Client: What is the target, and where does the binder sit?

Consultant: It is a cystatin domain-containing protein from the IRL clade. The site spans its hydrophobic N-terminal helix, a strand surface and the neighbouring loops.

Client: The target sequence is: MRFQSLSLLFLILFASATLNQAIPGGWTPIKNITDPYVIEIARFAVVEYNKQKGATLEFEKLIKGESQVVAGTNYHLTLSAKDGSSSNNYEAAVSDQPLKHLRNLTSFKRV

The starting design, a 79-residue minibinder with three helices, is: SESEQFEYMYALFQQWMRSNGISTTSKEMKKFRKLAEEAVKKAEKGEFTEKDQKEFQKKFEKMKKIAEKKAEEIKKKEQ

Structure prediction before any mutation:
């Protein structure tokens, strides 16, 4: 027997009520910017940028970020990275679907 | 889709854990990720049953209670 999308939606609604989710789809500041998972997203952004552009940036730290709950999480991160001897700030956007193991760099720019 | 619904739920739990100062790479979160990954695989194959749903709910609530305890302990130490 197979469950329909409605049954799964009902489970999600119970989880949302239980977790006191405020506003789905809104951008929420990341309070703990040292969270290892968020750092992993930031590192991914730098590695993926290097791969796509043939660059050699070295991730330094996450400065600030926001996340948006969708089907998965979208991240907008401000991070610093070394470009040779220079330390510069960058803004990165990453889409993350952890259960499907899908992660994509959607934007990366120096700021 | 069913995988999108599970991804949404997982993201909600990640956000909730972060809001409470809990590492989203903790032992508890790793266990929950494994459980959710298995649920997605079953759902995509059309093999996610009502029994699976009840079991998932039970394990989610148990892991949430453990995480809530950890959040409380973190709050006390920060004070």

Consultant: All structures and binding outcomes here are computed predictions, not measurements.

Client: Does the S19->Q mutant hold onto the target as well as the start?

Consultant: Yes, it is predicted to hold even better. Binder S19, in helix 1, only grazes target K31, while glutamine rests against target Q21 and T28, probably thanks to its longer reach. This becomes the running best.

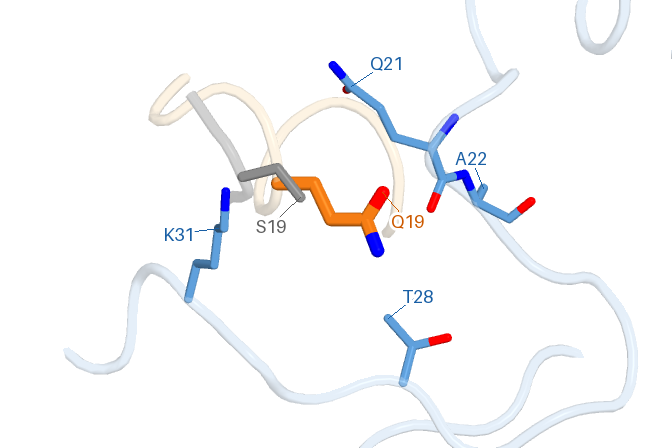
S19->Q near target Q21, T28 and K31, with the old side chain gray, the new one orange and target residues blue. Dashes in these pictures mark polar contacts in a single prediction; the text follows the consensus of the predictions, so the two can differ.

Client: How would you classify Q19->A with Q57->E?

Consultant: Strongly affinity-reducing in the prediction, with no reliable placement of the binder. Alanine gives up the reach toward target Q21 and T28, and glutamate puts a charge in helix 3 near target F10. Either could be responsible. The running best stays.

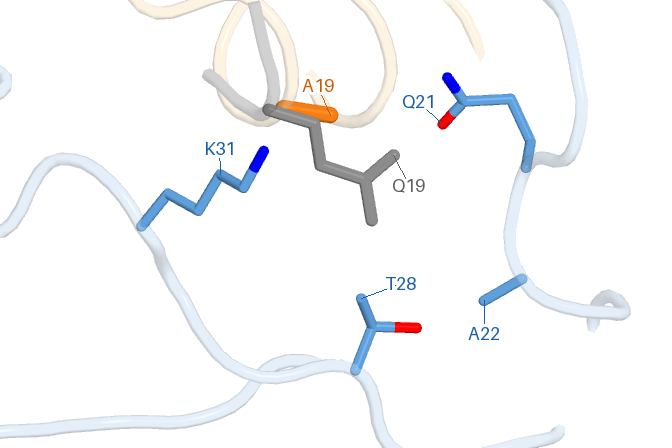
Q19->A near target Q21, T28 and K31.

Client: After F6->L and I22->V, does the binder attach better?

Consultant: Yes, it is modelled to attach better, and both changes carry forward. Binder position 6 only brushes target L99 either way, and loop position 22 has no lasting contact. Binder W16 gains packing against target Q21, while binder Q15 loses its hydrogen bond to target T28. These contacts don't explain the gain.

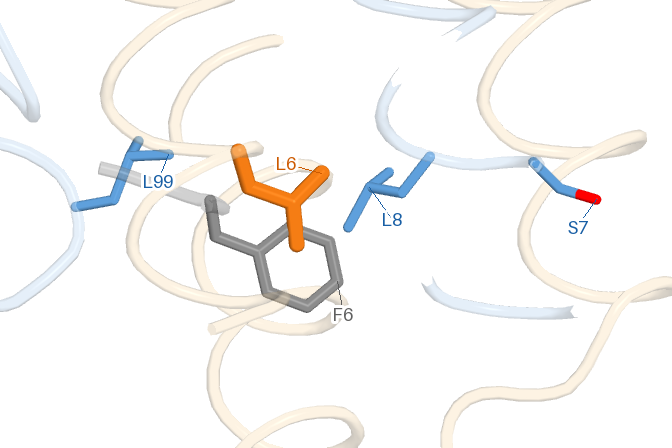
F6->L near target S7, L8 and L99.

Client: Does the Y10->W mutant hold on as well as the running best?

Consultant: No, it is predicted to hold less well, so it is dropped. Both rings lie against target P98 and L99, but binder R33 loses its packing on that proline. The larger indole may crowd this corner.

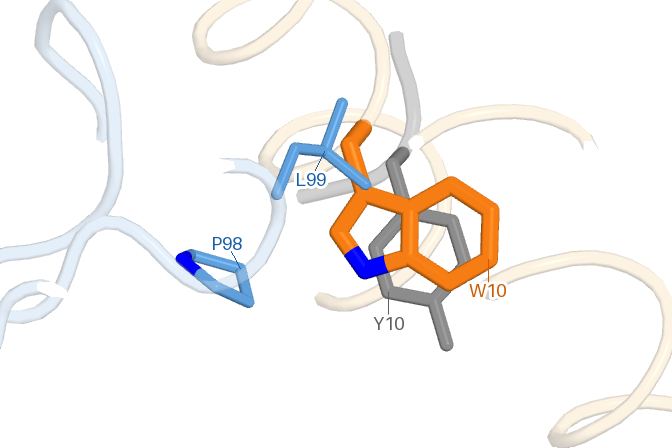
Y10->W beside target P98 and L99.

Client: Classify A11->M with V40->F.

Consultant: Strongly affinity-reducing, as computed, and neither is kept. Binder A11 sits against target V69 and G72, and binder V40, in helix 2, against target L99. The mutant has no dependable bound arrangement, which suggests that at least one spot lacks room for a bigger side chain.

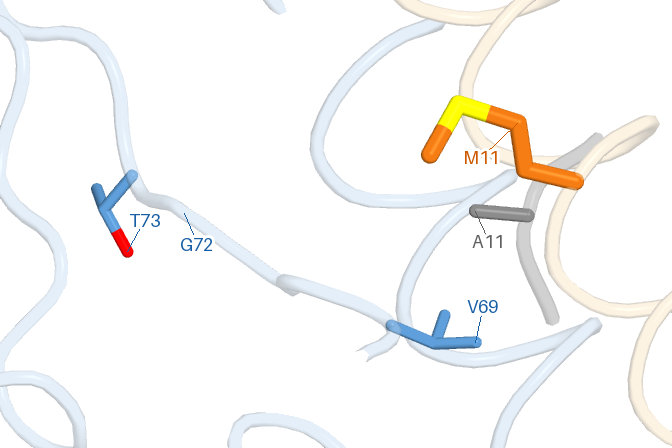
A11->M beside target V69, G72 and T73.

Client: Does A36->L make the binder attach better?

Consultant: No, it is expected to attach less well, so alanine stays. This helix 2 position still meets target L99, but the salt bridge from binder E44 to target K100 goes, as does some helix 1 packing. Despite new contacts elsewhere, the added bulk may disturb the fit.

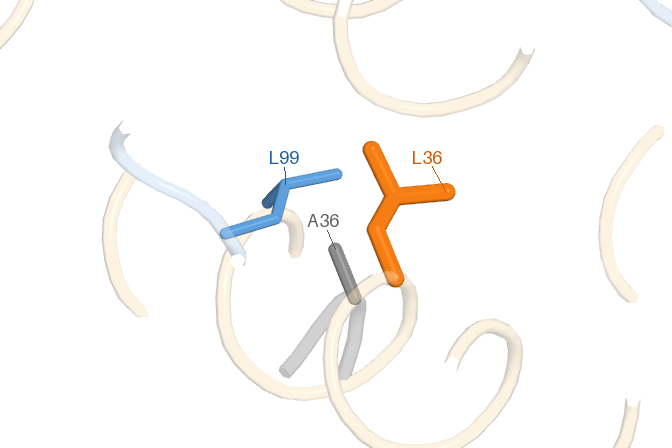
A36->L beside target L99.

Client: With Q5->A and W16->Q, does it hold on as well?

Consultant: Yes, about as well in the prediction. Alanine keeps the contact with target L8 and adds I12. Glutamine still lies against target L19 and Q21, hydrogen bonding to Q21 instead of the L19 backbone. These trades may balance, and the running best stays.

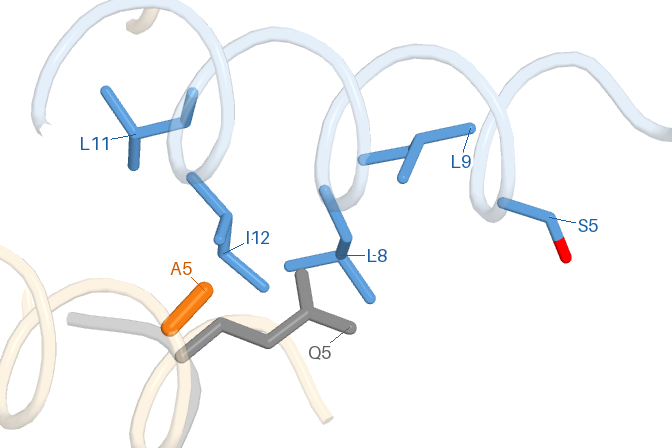
Q5->A near target L8, L9, L11 and I12.

Client: Which class fits E44->W with F56->L?

Consultant: Strongly affinity-reducing, as modelled, and both are dropped. Binder position 44 trades its salt bridge with target K100 for glancing contact with target Q4 and L8. Binder position 56, previously without steady contact, skims target L11. The binder shifts, and its R33 lets go of target P98. Neither change can be blamed alone.

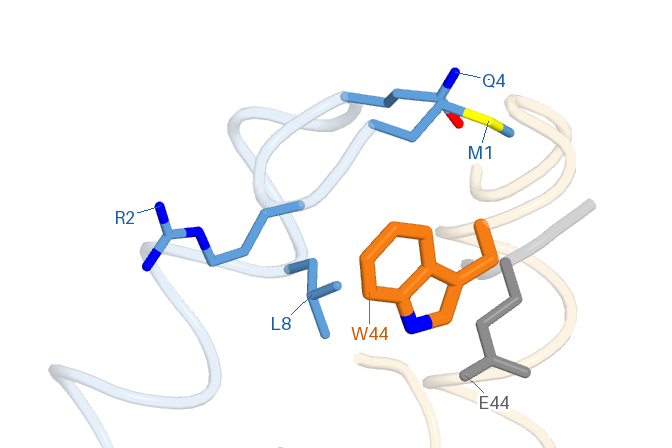
E44->W near target Q4 and L8, with the old binder laid onto the new pose.

Client: After Y10->F and Q14->H, is attachment better?

Consultant: No, predicted attachment is far worse, so neither is kept. Phenylalanine preserves the packing on target P98 and L99, and histidine settles against target Y37, which glutamine only grazed. However, binder R18 loses its salt bridge to target D35 and its packing on V38, a plausible cost of the pair.

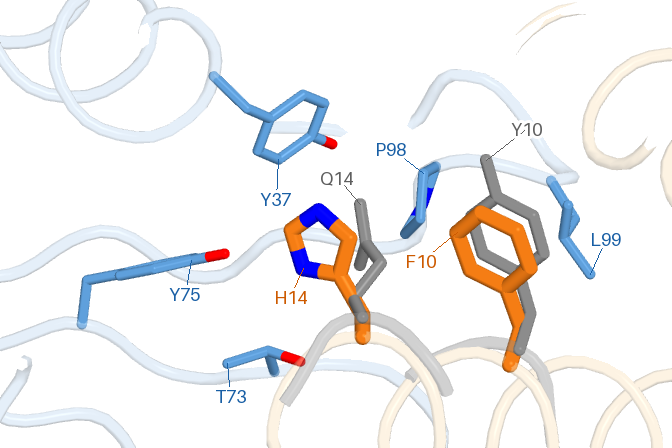
Y10->F and Q14->H near target Y37, Y75, P98 and L99.

Client: Does the mutant with E4->D and F13->L hold on as well?

Consultant: Yes, and even better by prediction, making it the running best. Aspartate keeps the contact with target A71 and adds a salt bridge to target K100, which binder E44 gives up. Leucine touches target L19 more lightly than phenylalanine did. The shorter acid may meet the lysine better, though its effect isn't isolated.

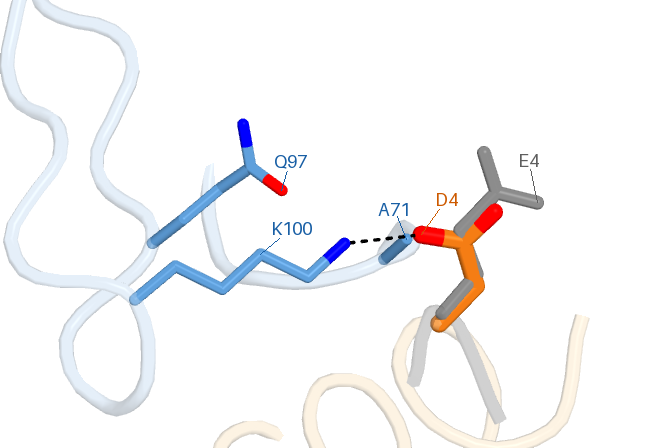
E4->D near target A71, Q97 and K100.

Client: How does G21->N classify?

Consultant: Neutral for predicted affinity, so glycine stays. This binder loop position goes from brushing target N32 to resting on target K31, a contact that seems to add little.

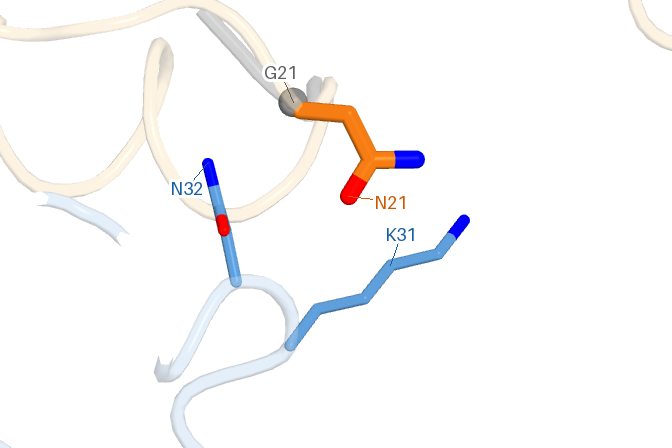
G21->N near target K31 and N32.

Client: Do E2->M and Y8->F improve attachment?

Consultant: No, modelled attachment is about as before, and neither is kept. Binder position 2 leaves target L8 and only skims S7. Binder position 8 keeps target V69 but swaps I12 and V70 for P24, suggesting that its ring can pack without the hydroxyl.

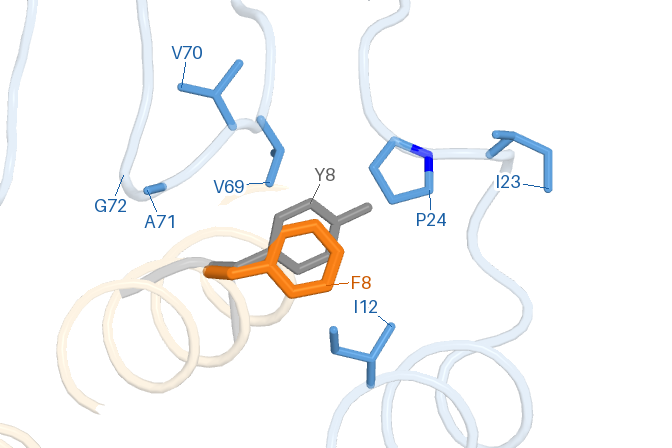
Y8->F near target I12, P24, V69 and V70.

Client: Does the Q5->F mutant still hold on as well?

Consultant: Yes, it is computed to hold about as well. The ring adds target L11 to L8 and I12, but gives up a hydrogen bond to the target L9 backbone, and some packing elsewhere goes. Gains and losses may cancel, and glutamine stays.

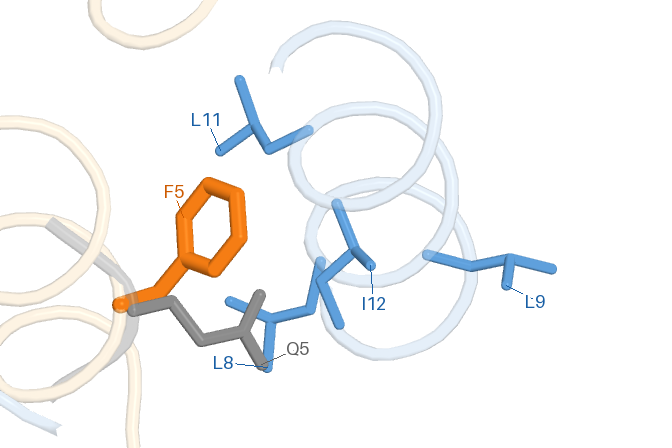
Q5->F beside target L8, L9, L11 and I12.

Client: Classify E7->D with M9->H.

Consultant: Affinity-reducing in the prediction, so both are dropped. Aspartate forms a salt bridge with target K100 but loses glutamate's hydrogen bonds to the target L99 and K100 backbone, perhaps for lack of reach. Histidine meets target L13, where methionine lay on L11 and A15. Its polarity may also suit that greasy helix poorly.

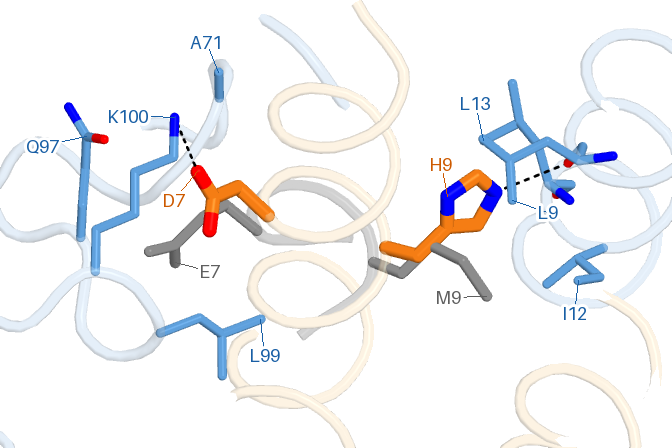
E7->D and M9->H near target L13, A71, L99 and K100.

Client: Does the binder attach better after L6->F?

Consultant: No, it is predicted to attach about as before, and leucine stays. The restored phenylalanine leans on target F10 instead of brushing L99, while neighbouring binder residues lose packing on target L8, L11 and I12. In this background, either side chain seems acceptable.

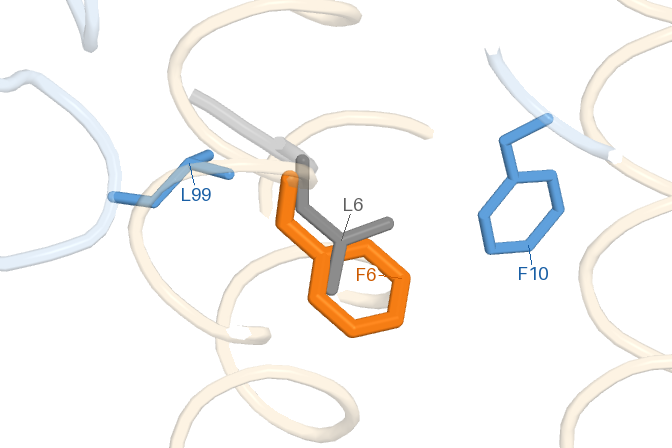
L6->F near target F10 and L99.

Client: Does the S3->N mutant hold on as well?

Consultant: Yes, it is expected to hold about as well. Early in helix 1, serine's hydrogen bond to target K100 gives way to packing on the same lysine, so that bond looks replaceable. Serine stays.

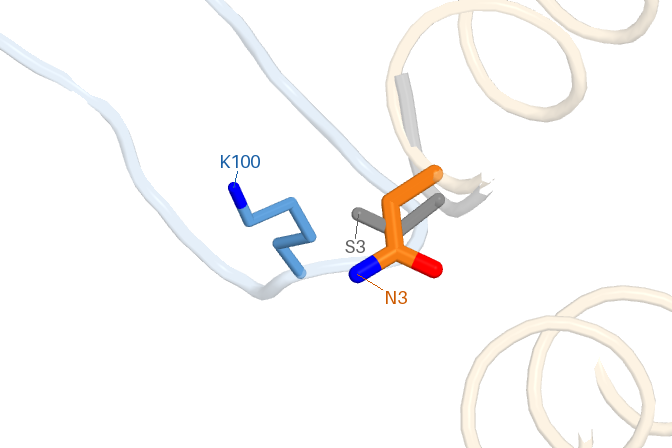
S3->N beside target K100.

Client: Which design is best overall?

Consultant: The one carrying E4->D, F6->L, F13->L, S19->Q and I22->V. It is predicted to bind far better than the start, with a confidently modelled interface.

Its sequence is: SESDQLEYMYALLQQWMRQNGVSTTSKEMKKFRKLAEEAVKKAEKGEFTEKDQKEFQKKFEKMKKIAEKKAEEIKKKEQ

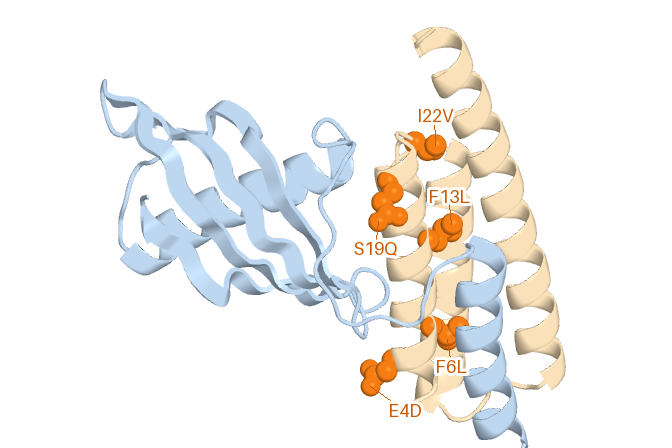
The whole final complex, with the target pale blue, the binder pale orange and side chains that differ from the start as orange spheres.

Client: What does this target want from a binder?

Consultant: The predictions favor a close-fitting helix 1. Binder Y8, A11 and L12 offer nonpolar surface to target V69, while binder M9 and, from helix 3, F60 cover the target's N-terminal helix. Binder Y10, A36 and V40 surround target L99, with an aromatic ring at 10 and compact side chains at 36 and 40.

Around that packing, they favor polar groups of suitable length: binder D4 pairing with target K100, binder E7 reaching that loop's backbone, and binder Q19 reaching target T28. Binder R18 and T24 engage target D35, and binder R33 bonds to the target P98 backbone, though no mutant changes those positions.

Binder positions 3, 5, 6 and 21 look tolerant. The predictions disfavor extra bulk at 10 and 36. From paired changes only, they also caution against enlarging 11 and 40, shortening 7 while making 9 polar, trimming 19 while charging 57, and changes that loosen binder R18 or R33 from the target.